A phenylalanine on one of the target's helices lay among aliphatic side chains, with lysines and arginines around the edges of the site. The target was a metanogen output domain-containing protein from Archaea, possibly a single domain of it, and the starting design was an 87-residue helical minibinder. No binder here was made or assayed, so all structures and binding effects are computed predictions.

Target sequence: MVNIGGVNLPKAISSKSGSKLGKLYKKRGLTIDIENALNQIYSVLKGKTTIKKLNANNYEVIVKYPKKFCPIGGSNNPSRALIFQENVCVPYTKGFLNELFPEYKFETKIHECIPMDDHRTCHYLLNVSPRKNHA

Starting binder: QSLRESLEMIAAAIRMQTMVDIIENGGPEEALRNMDDMFEESSREVSRNSMRSQRREIRRLMRRHRRRSRAMIEAFIAAWEEDRRRN

Here is the predicted structure of the unmutated complex.
């Protein structure tokens, strides 16, 4: 279940964090659509988002922070930034989106992370597809 | 090295949860108490599943992460409160 000392514990905590925030926004009626949700999730971390809808199912998401430093203190080793994103940032994002939009399936592909790029950005593609048995 | 990476990721996840708790209006003091509890619980869980020889290192690293995390969360609270006053 939980892989203690490995990556499973940070995934579990991060996914729960995103879901908890999603439940709050859902209850208070704060979220209108997926683009609004993406902005909300990074605003918690003081990030500014730029979102480009590439087609019906794909968004390009760029998050910029006011400092070079990841606000949650992510890895400062570029070779490990992807593992950090996969085990912390992605579960957090998916947790939030899954709570607000259970009719969709979300998948991510990371292009950049702050430690990998001195431009102070996180850059990823978000794929959004309907869940077959939910709609 | 794998242990250090895992503890770094756990600490970051705890900080993220703490920021969410603050936004949920749990209050900064309650959120920080919950953060301390998460560090203690995570420290016990990691220690339980690690070699006895690593237990001292785990405690040392978790104490360091807890201290660093408190400083980061206090800075977050200050920045968040300042933004609210200006907006």
């Amino acid at each position: 279940m939980v892989n203690i000392g490995g990556v499973n514990l940070p995934k579990a905590i991060s996914s729960k964090s995103g879901s908890k925030l999603g439940k709050l926004y859902k209850k208070r009626g704060l979220t209108i659509d997926i683009e609004n949700a993406l902005n909300q999730i990074y605003s918690v971390l003081k990030g500014k988002t730029t979102i480009k809808k590439l087609n019906a199912n794909n968004y390009e998401v760029i998050v910029k922070y006011p400092k070079k430093f990841c606000p949650i203190g992510g890895s400062n080793n570029p070779s490990r930034a992807l593992i950090f994103q996969e085990n912390v940032c992605v579960p957090y994002t998916k947790g939030f989106l899954n709570e607000l939009f259970p009719e969709y399936k979300f998948e991510t592909k990371i292009h950049e992370c702050i430690p990998m790029d001195d431009h102070r950005t996180c850059h990823y593609l978000l794929n959004v597809s309907p869940r077959k048995n939910h709609a | 090295q794998s242990l250090r990476e895992s503890l770094e990721m756990i600490a970051a996840a705890i900080r993220m949860q703490t920021m969410v708790d603050i936004i949920e209006n749990g209050g900064p003091e309650e959120a920080l108490r919950n953060m301390d509890d998460m560090f203690e619980e995570s420290s016990r869980e990691v220690s339980r599943n690690s070699m006895r020889s690593q237990r001292r290192e785990i405690r040392r690293l978790m104490r360091r992460h807890r201290r660093r995390s408190r400083a980061m969360i206090e800075a977050f609270i200050a920045a968040w409160e300042e933004d609210r006053r200006r907006n």

Each mutation was made in the binder and compared with the template, meaning the best design up to that point.

## Trial 1: N49I

Asn49, in the binder's second helix, lay against target Ile4. Tagged with N49I, the binder was predicted to bind the target less readily. The isoleucine found no steady partner, and binder Val46 also lost hold of Ile4. Extra hydrophobicity apparently could not secure this target loop. The template was unchanged.

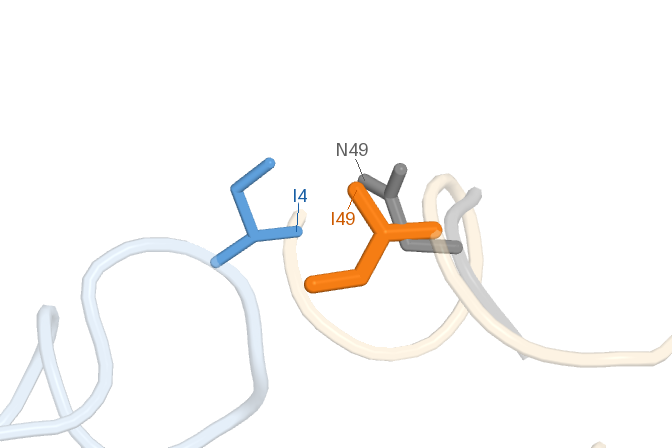
N49I beside target Ile4, with the old side chain gray, the new one orange and the target's residues blue. These views use one predicted model apiece and draw its polar contacts as dashes; only those that persist from model to model count as bonds in the text.

## Trial 2: Q54E

Gln54, in the binder's third helix, had no lasting contact with the target. The Q54E variant showed essentially unchanged predicted binding. The glutamate also stayed clear, probably too distant for its charge to matter, although binder Glu5 now touched target Arg80. The mutation was not kept.

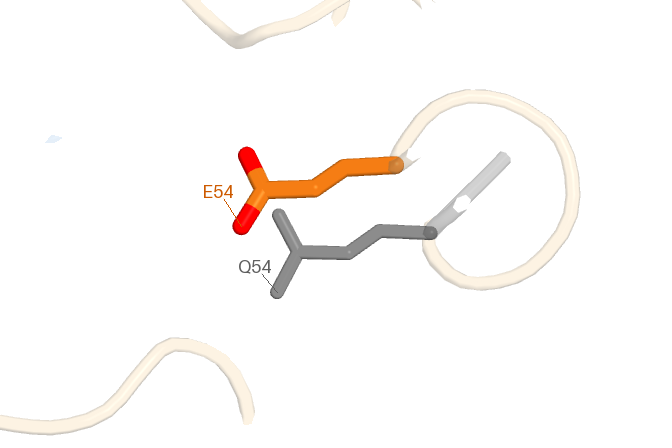
Q54E, with no target residue close enough to be drawn.

## Trial 3: Q17R

Gln17, in the binder's first helix, touched target Ser17 and hydrogen-bonded to it. The Q17R variant was predicted to bind worse. Arginine still reached the serine, but it lost the hydrogen bond and brought a positive charge close to target Lys20. Both changes plausibly hurt, and glutamine stayed.

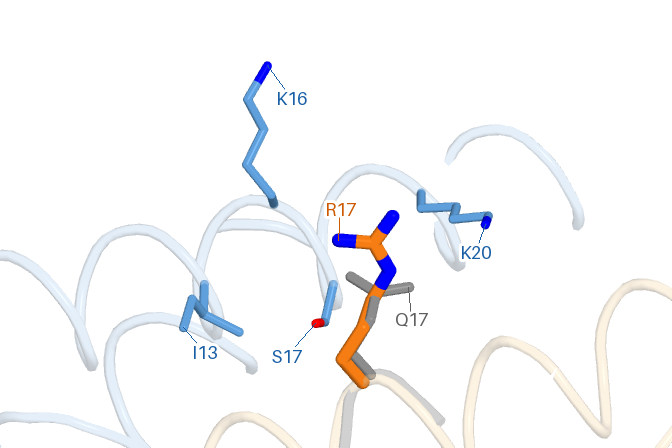
Q17R with target Ile13, Lys16, Ser17 and Lys20.

## Trial 4: M16E

Met16, in the binder's first helix, nestled against target Ile72, Val88 and Tyr92. The M16E variant's modelled grip was looser than the template's. Glutamate kept Ile72 and Tyr92 and hydrogen-bonded to target Ser14, but lost Val88, while binder Ile23 slipped off target Val44. The new bond probably could not repay the cost of placing a charge among nonpolar groups. Methionine was retained.

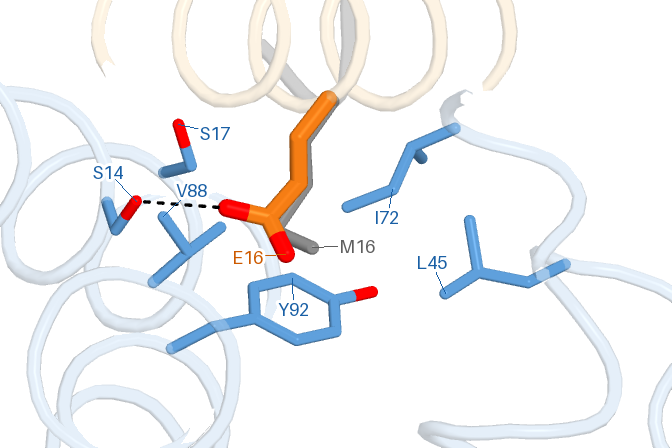
M16E with target Ser14, Ser17, Leu45, Ile72, Val88 and Tyr92.

## Trial 5: R15Q

Arg15, in the binder's first helix, hydrogen-bonded to the backbone of Ile72 in a target loop. With R15Q, the complex was expected to form far less readily. Glutamine made no steady contact, and binder Val46 lost target Ile4. Although glutamine can donate hydrogen bonds, it was probably too short to reach the loop. The mutation was dropped.

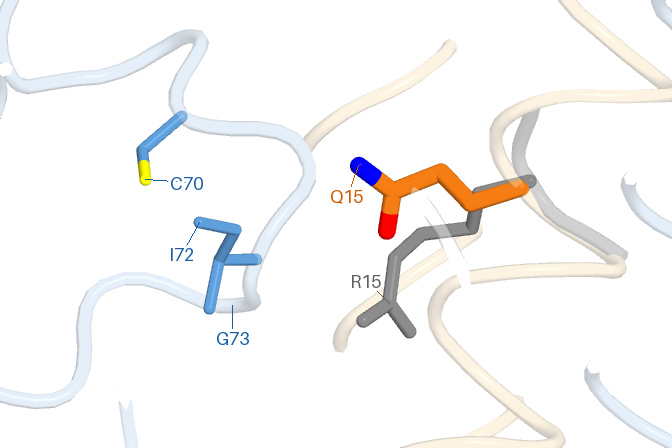
R15Q with target Cys70, Ile72 and Gly73.

## Trial 6: E24Y

Glu24, in the binder's first helix, rested on target Lys20 and Leu24 and formed a salt bridge with the lysine. E24Y produced weaker predicted binding. Tyrosine kept only Leu24, and new contacts from binder Glu5 to target Arg80 and binder Glu45 to target Leu9 did not compensate. The lost charge pairing was the likely cause, and the template stood.

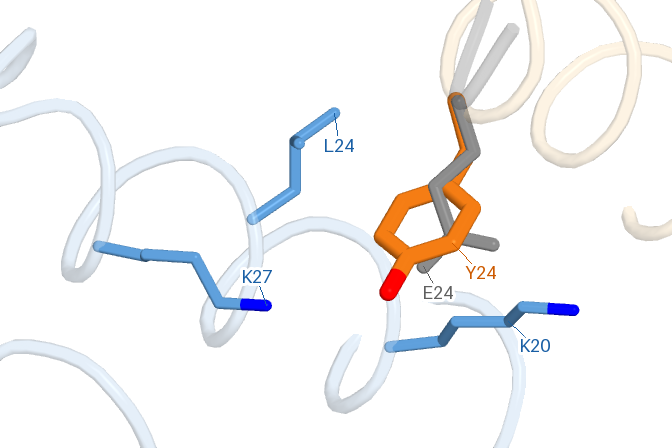
E24Y with target Lys20, Leu24 and Lys27.

## Trial 7: V20I

Val20, in the binder's first helix, fitted against target Leu21 and Tyr92. Carrying V20I, the binder was predicted to bind much less readily. Isoleucine kept Tyr92 but lost Leu21, and binder Val46 left target Ile4. So large a penalty for one added carbon suggested a snug space with little tolerance for a different shape. Valine stayed.

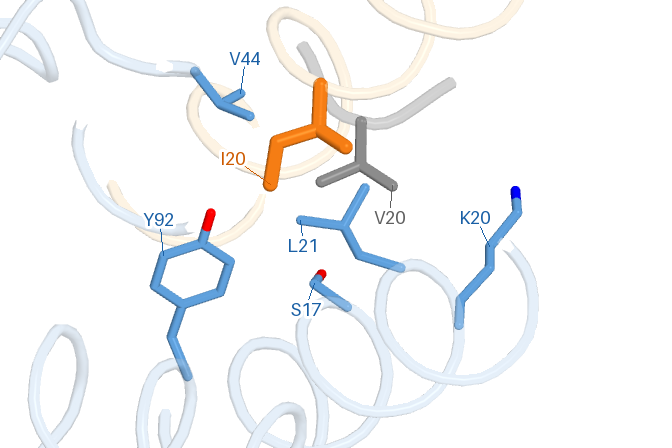
V20I with target Ser17, Lys20, Leu21, Val44 and Tyr92.

## Trial 8: A12K

Ala12, in the binder's first helix, sat against target Ile72 and Phe84. The A12K variant showed poorer computed binding. Lysine touched the same residues, but binder Gln17 lost its hydrogen bond to target Ser17, and binder Val46 and Asn49 both lost target Ile4. The longer side chain may have nudged the binder out of position. It was not carried forward.

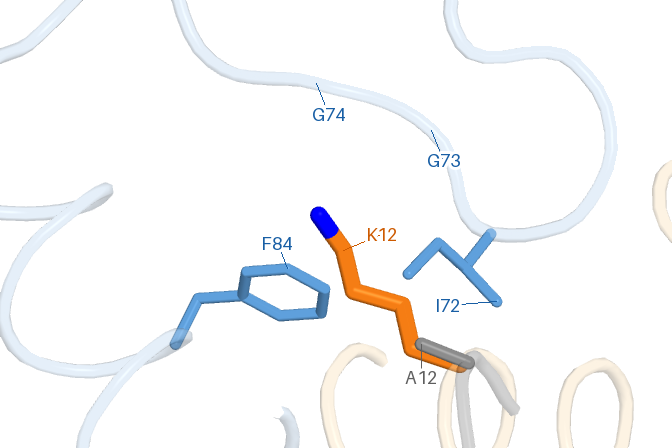
A12K with target Ile72, Gly73, Gly74 and Phe84.

## Trial 9: A12V

A12V replaced the same alanine, next to target Ile72 and Phe84, with a branched nonpolar residue. This variant was predicted to bind worse than the template. Valine kept both partners. Elsewhere, binder Glu8 gained target Phe84 and binder Glu45 gained target Leu9, while binder Val46 lost target Ile4. Since lysine and valine both fell short, size seemed a likelier problem than charge, and alanine remained.

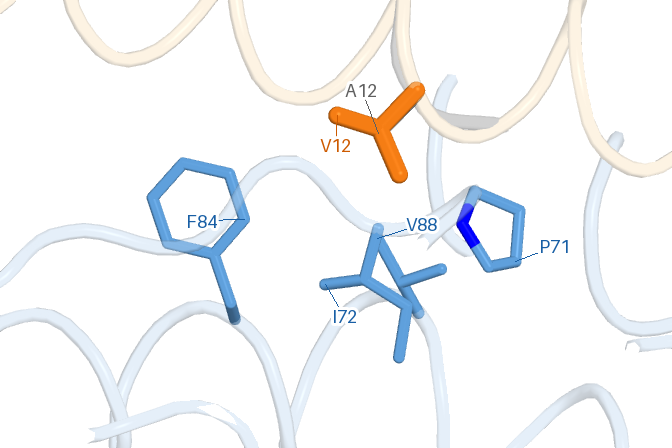
A12V with target Pro71, Ile72, Phe84 and Val88.

## Trial 10: A13P

Ala13, in the binder's first helix, lay against target Pro10 and Ile13. The A13P variant's predicted grip was far looser. Proline kept those contacts and added target Val88, so its own contacts did not explain the drop. Lacking a backbone amide hydrogen, it may have distorted the main binding helix, and its ring may have crowded the site. The template was kept.

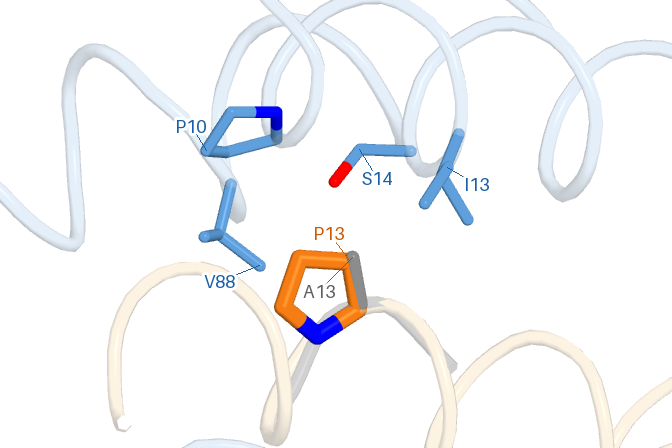
A13P with target Pro10, Ile13, Ser14 and Val88.

## Trial 11: R15V

R15V replaced the binder arginine that bonded to the backbone of target Ile72. The complex was expected to form less readily. Valine had no lasting target contact, and binder Val46 and Asn49 lost target Ile4. As with glutamine, the missing backbone bond was a likely cause, though the contacts did not show why valine cost less. Arginine stayed.

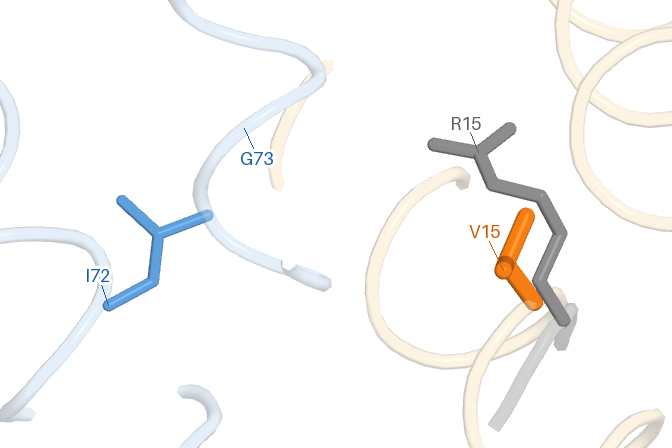
R15V with target Ile72 and Gly73.

## Trial 12: D83L

Asp83, in the binder's third helix, formed a salt bridge with Lys46 in a target loop. What D83L produced was weaker modelled binding. Leucine made no steady contact and nothing else shifted, which pointed to the lost salt bridge as the reason. The mutation was discarded.

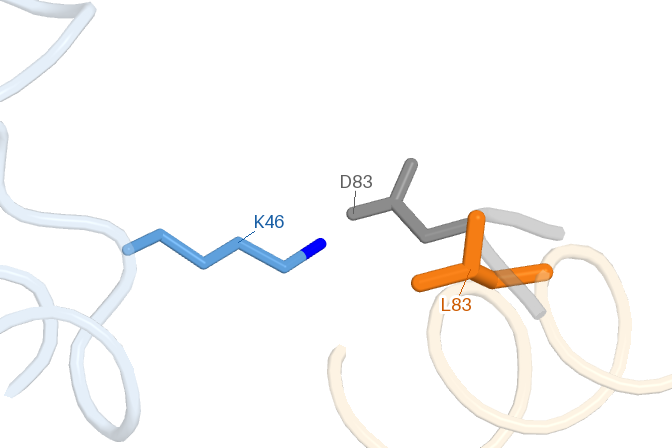
D83L with target Lys46.

## Trial 13: A75L

Ala75, in the binder's third helix, had no steady partner on the target. Tagged with A75L, the binder was predicted to bind more readily. Leucine reached target Lys68 and Phe69, probably covering nonpolar loop surface that alanine was too short to touch.

The first helix also resettled. Binder Glu5 and Glu8 met target Arg80 and Phe84 respectively, and binder Arg15 bonded to the backbone of target Pro71. Binder Ala12, Ile23 and Glu24 lost target Phe84, Val44 and Leu24 respectively, so the gain may not have been purely local. This variant became the template.

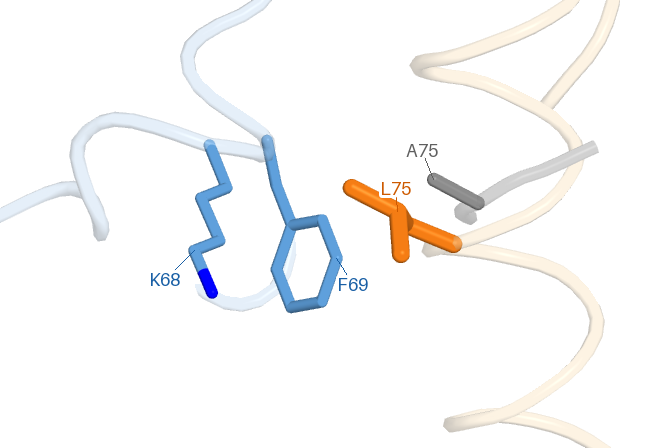
A75L with target Lys68 and Phe69.

## Trial 14: E5M

In the new template, Glu5 of the binder's first helix leaned on target Arg80 and formed a salt bridge with it. The E5M variant showed better predicted binding. Methionine gave up the bridge but stayed against Arg80 and extended to target Ile83 and Phe84. Binder Glu24 regained target Leu24, while binder Leu75 lost target Lys68. Covering the nonpolar patch was apparently worth more than this charge pair, and E5M joined A75L in the template.

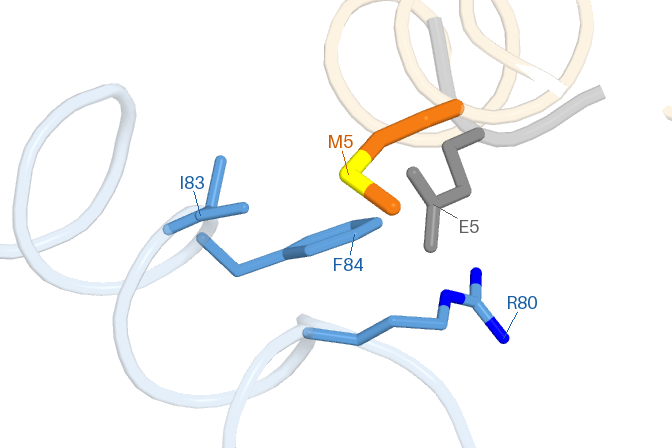
E5M with target Arg80, Ile83 and Phe84.

## Trial 15: A13L

A13L put a larger, helix-friendly residue in place of the binder alanine facing target Pro10 and Ile13. The variant was predicted to bind far worse. No reliable bound arrangement emerged, so its contacts could not be read. Together with the proline result, this suggested that little more than a methyl group fitted here. The template did not change.

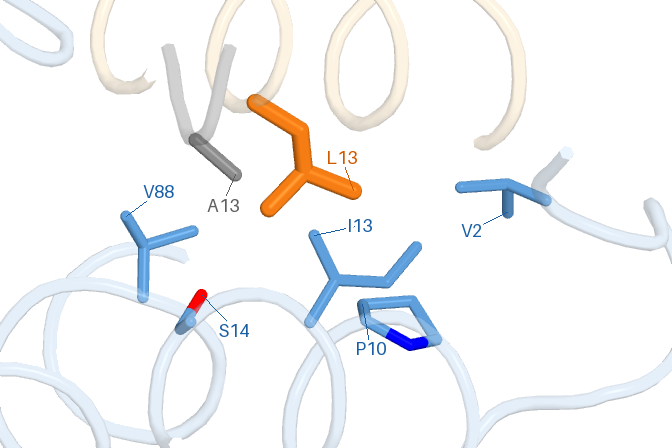
A13L with target Val2, Pro10, Ile13, Ser14 and Val88.

## Trial 16: F76Y

Phe76, in the binder's third helix, lay along target Lys46. The F76Y variant's computed grip was tighter than before. Tyrosine kept Lys46, added target Phe69 and hydrogen-bonded to the backbone of target Val44. The hydroxyl probably supplied a polar anchor without sacrificing the ring's packing, and the mutation was kept.

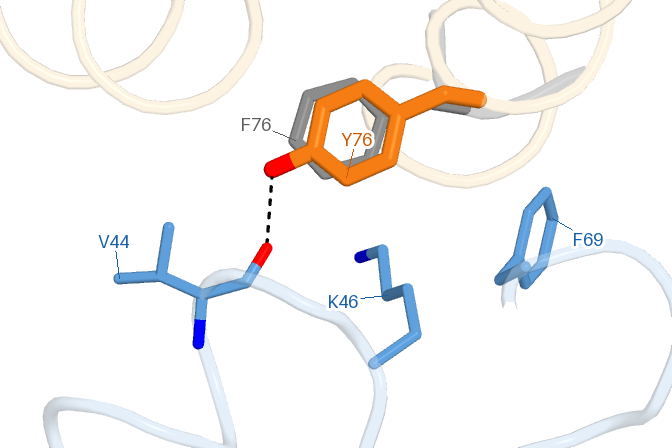
F76Y with target Val44, Lys46 and Phe69.

## The final design

The best design carried E5M+A75L+F76Y. It was predicted to bind far better than the starting design, and its interface was modelled with confidence.

Final binder: QSLRMSLEMIAAAIRMQTMVDIIENGGPEEALRNMDDMFEESSREVSRNSMRSQRREIRRLMRRHRRRSRAMIELYIAAWEEDRRRN

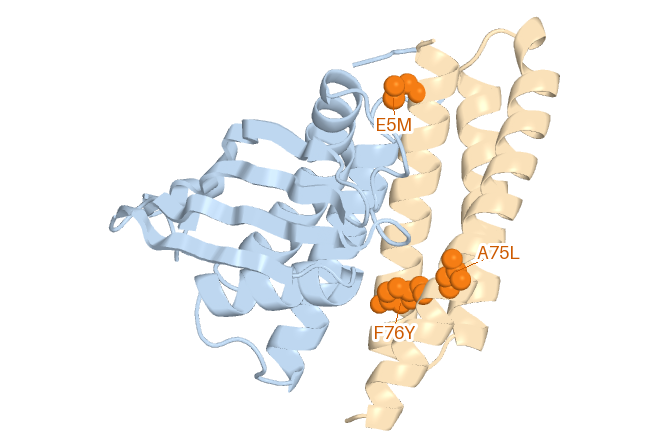
The whole final complex, with the target pale blue, the binder pale orange and the side chains that differ from the start as orange spheres.

## What the predictions favored

The binder's first helix carried most of the interface. The predictions favored methionine at position 5 against target Arg80 and Phe84, alanines at 12 and 13, methionine at 16 against target Val88 and Tyr92, and valine at 20 against target Leu21. Met9 and Ile10, never mutated, added nonpolar contact around target Pro10.

Polar residues did well with a matching partner: binder Gln17 with target Ser17, and binder Glu24 and Asp83 with target Lys20 and Lys46 respectively. On the third helix, tyrosine was preferred at 76, where it bonded to the target backbone. Leucine at 75 and arginine at 15 were also preferred, although neither held a steady contact in the final model.

The predictions disfavored extra bulk at positions 12, 13 and 20, proline at 13, a shorter side chain at 15, negative charge at 16, positive charge near target Lys20, and removal of the acids at 24 and 83.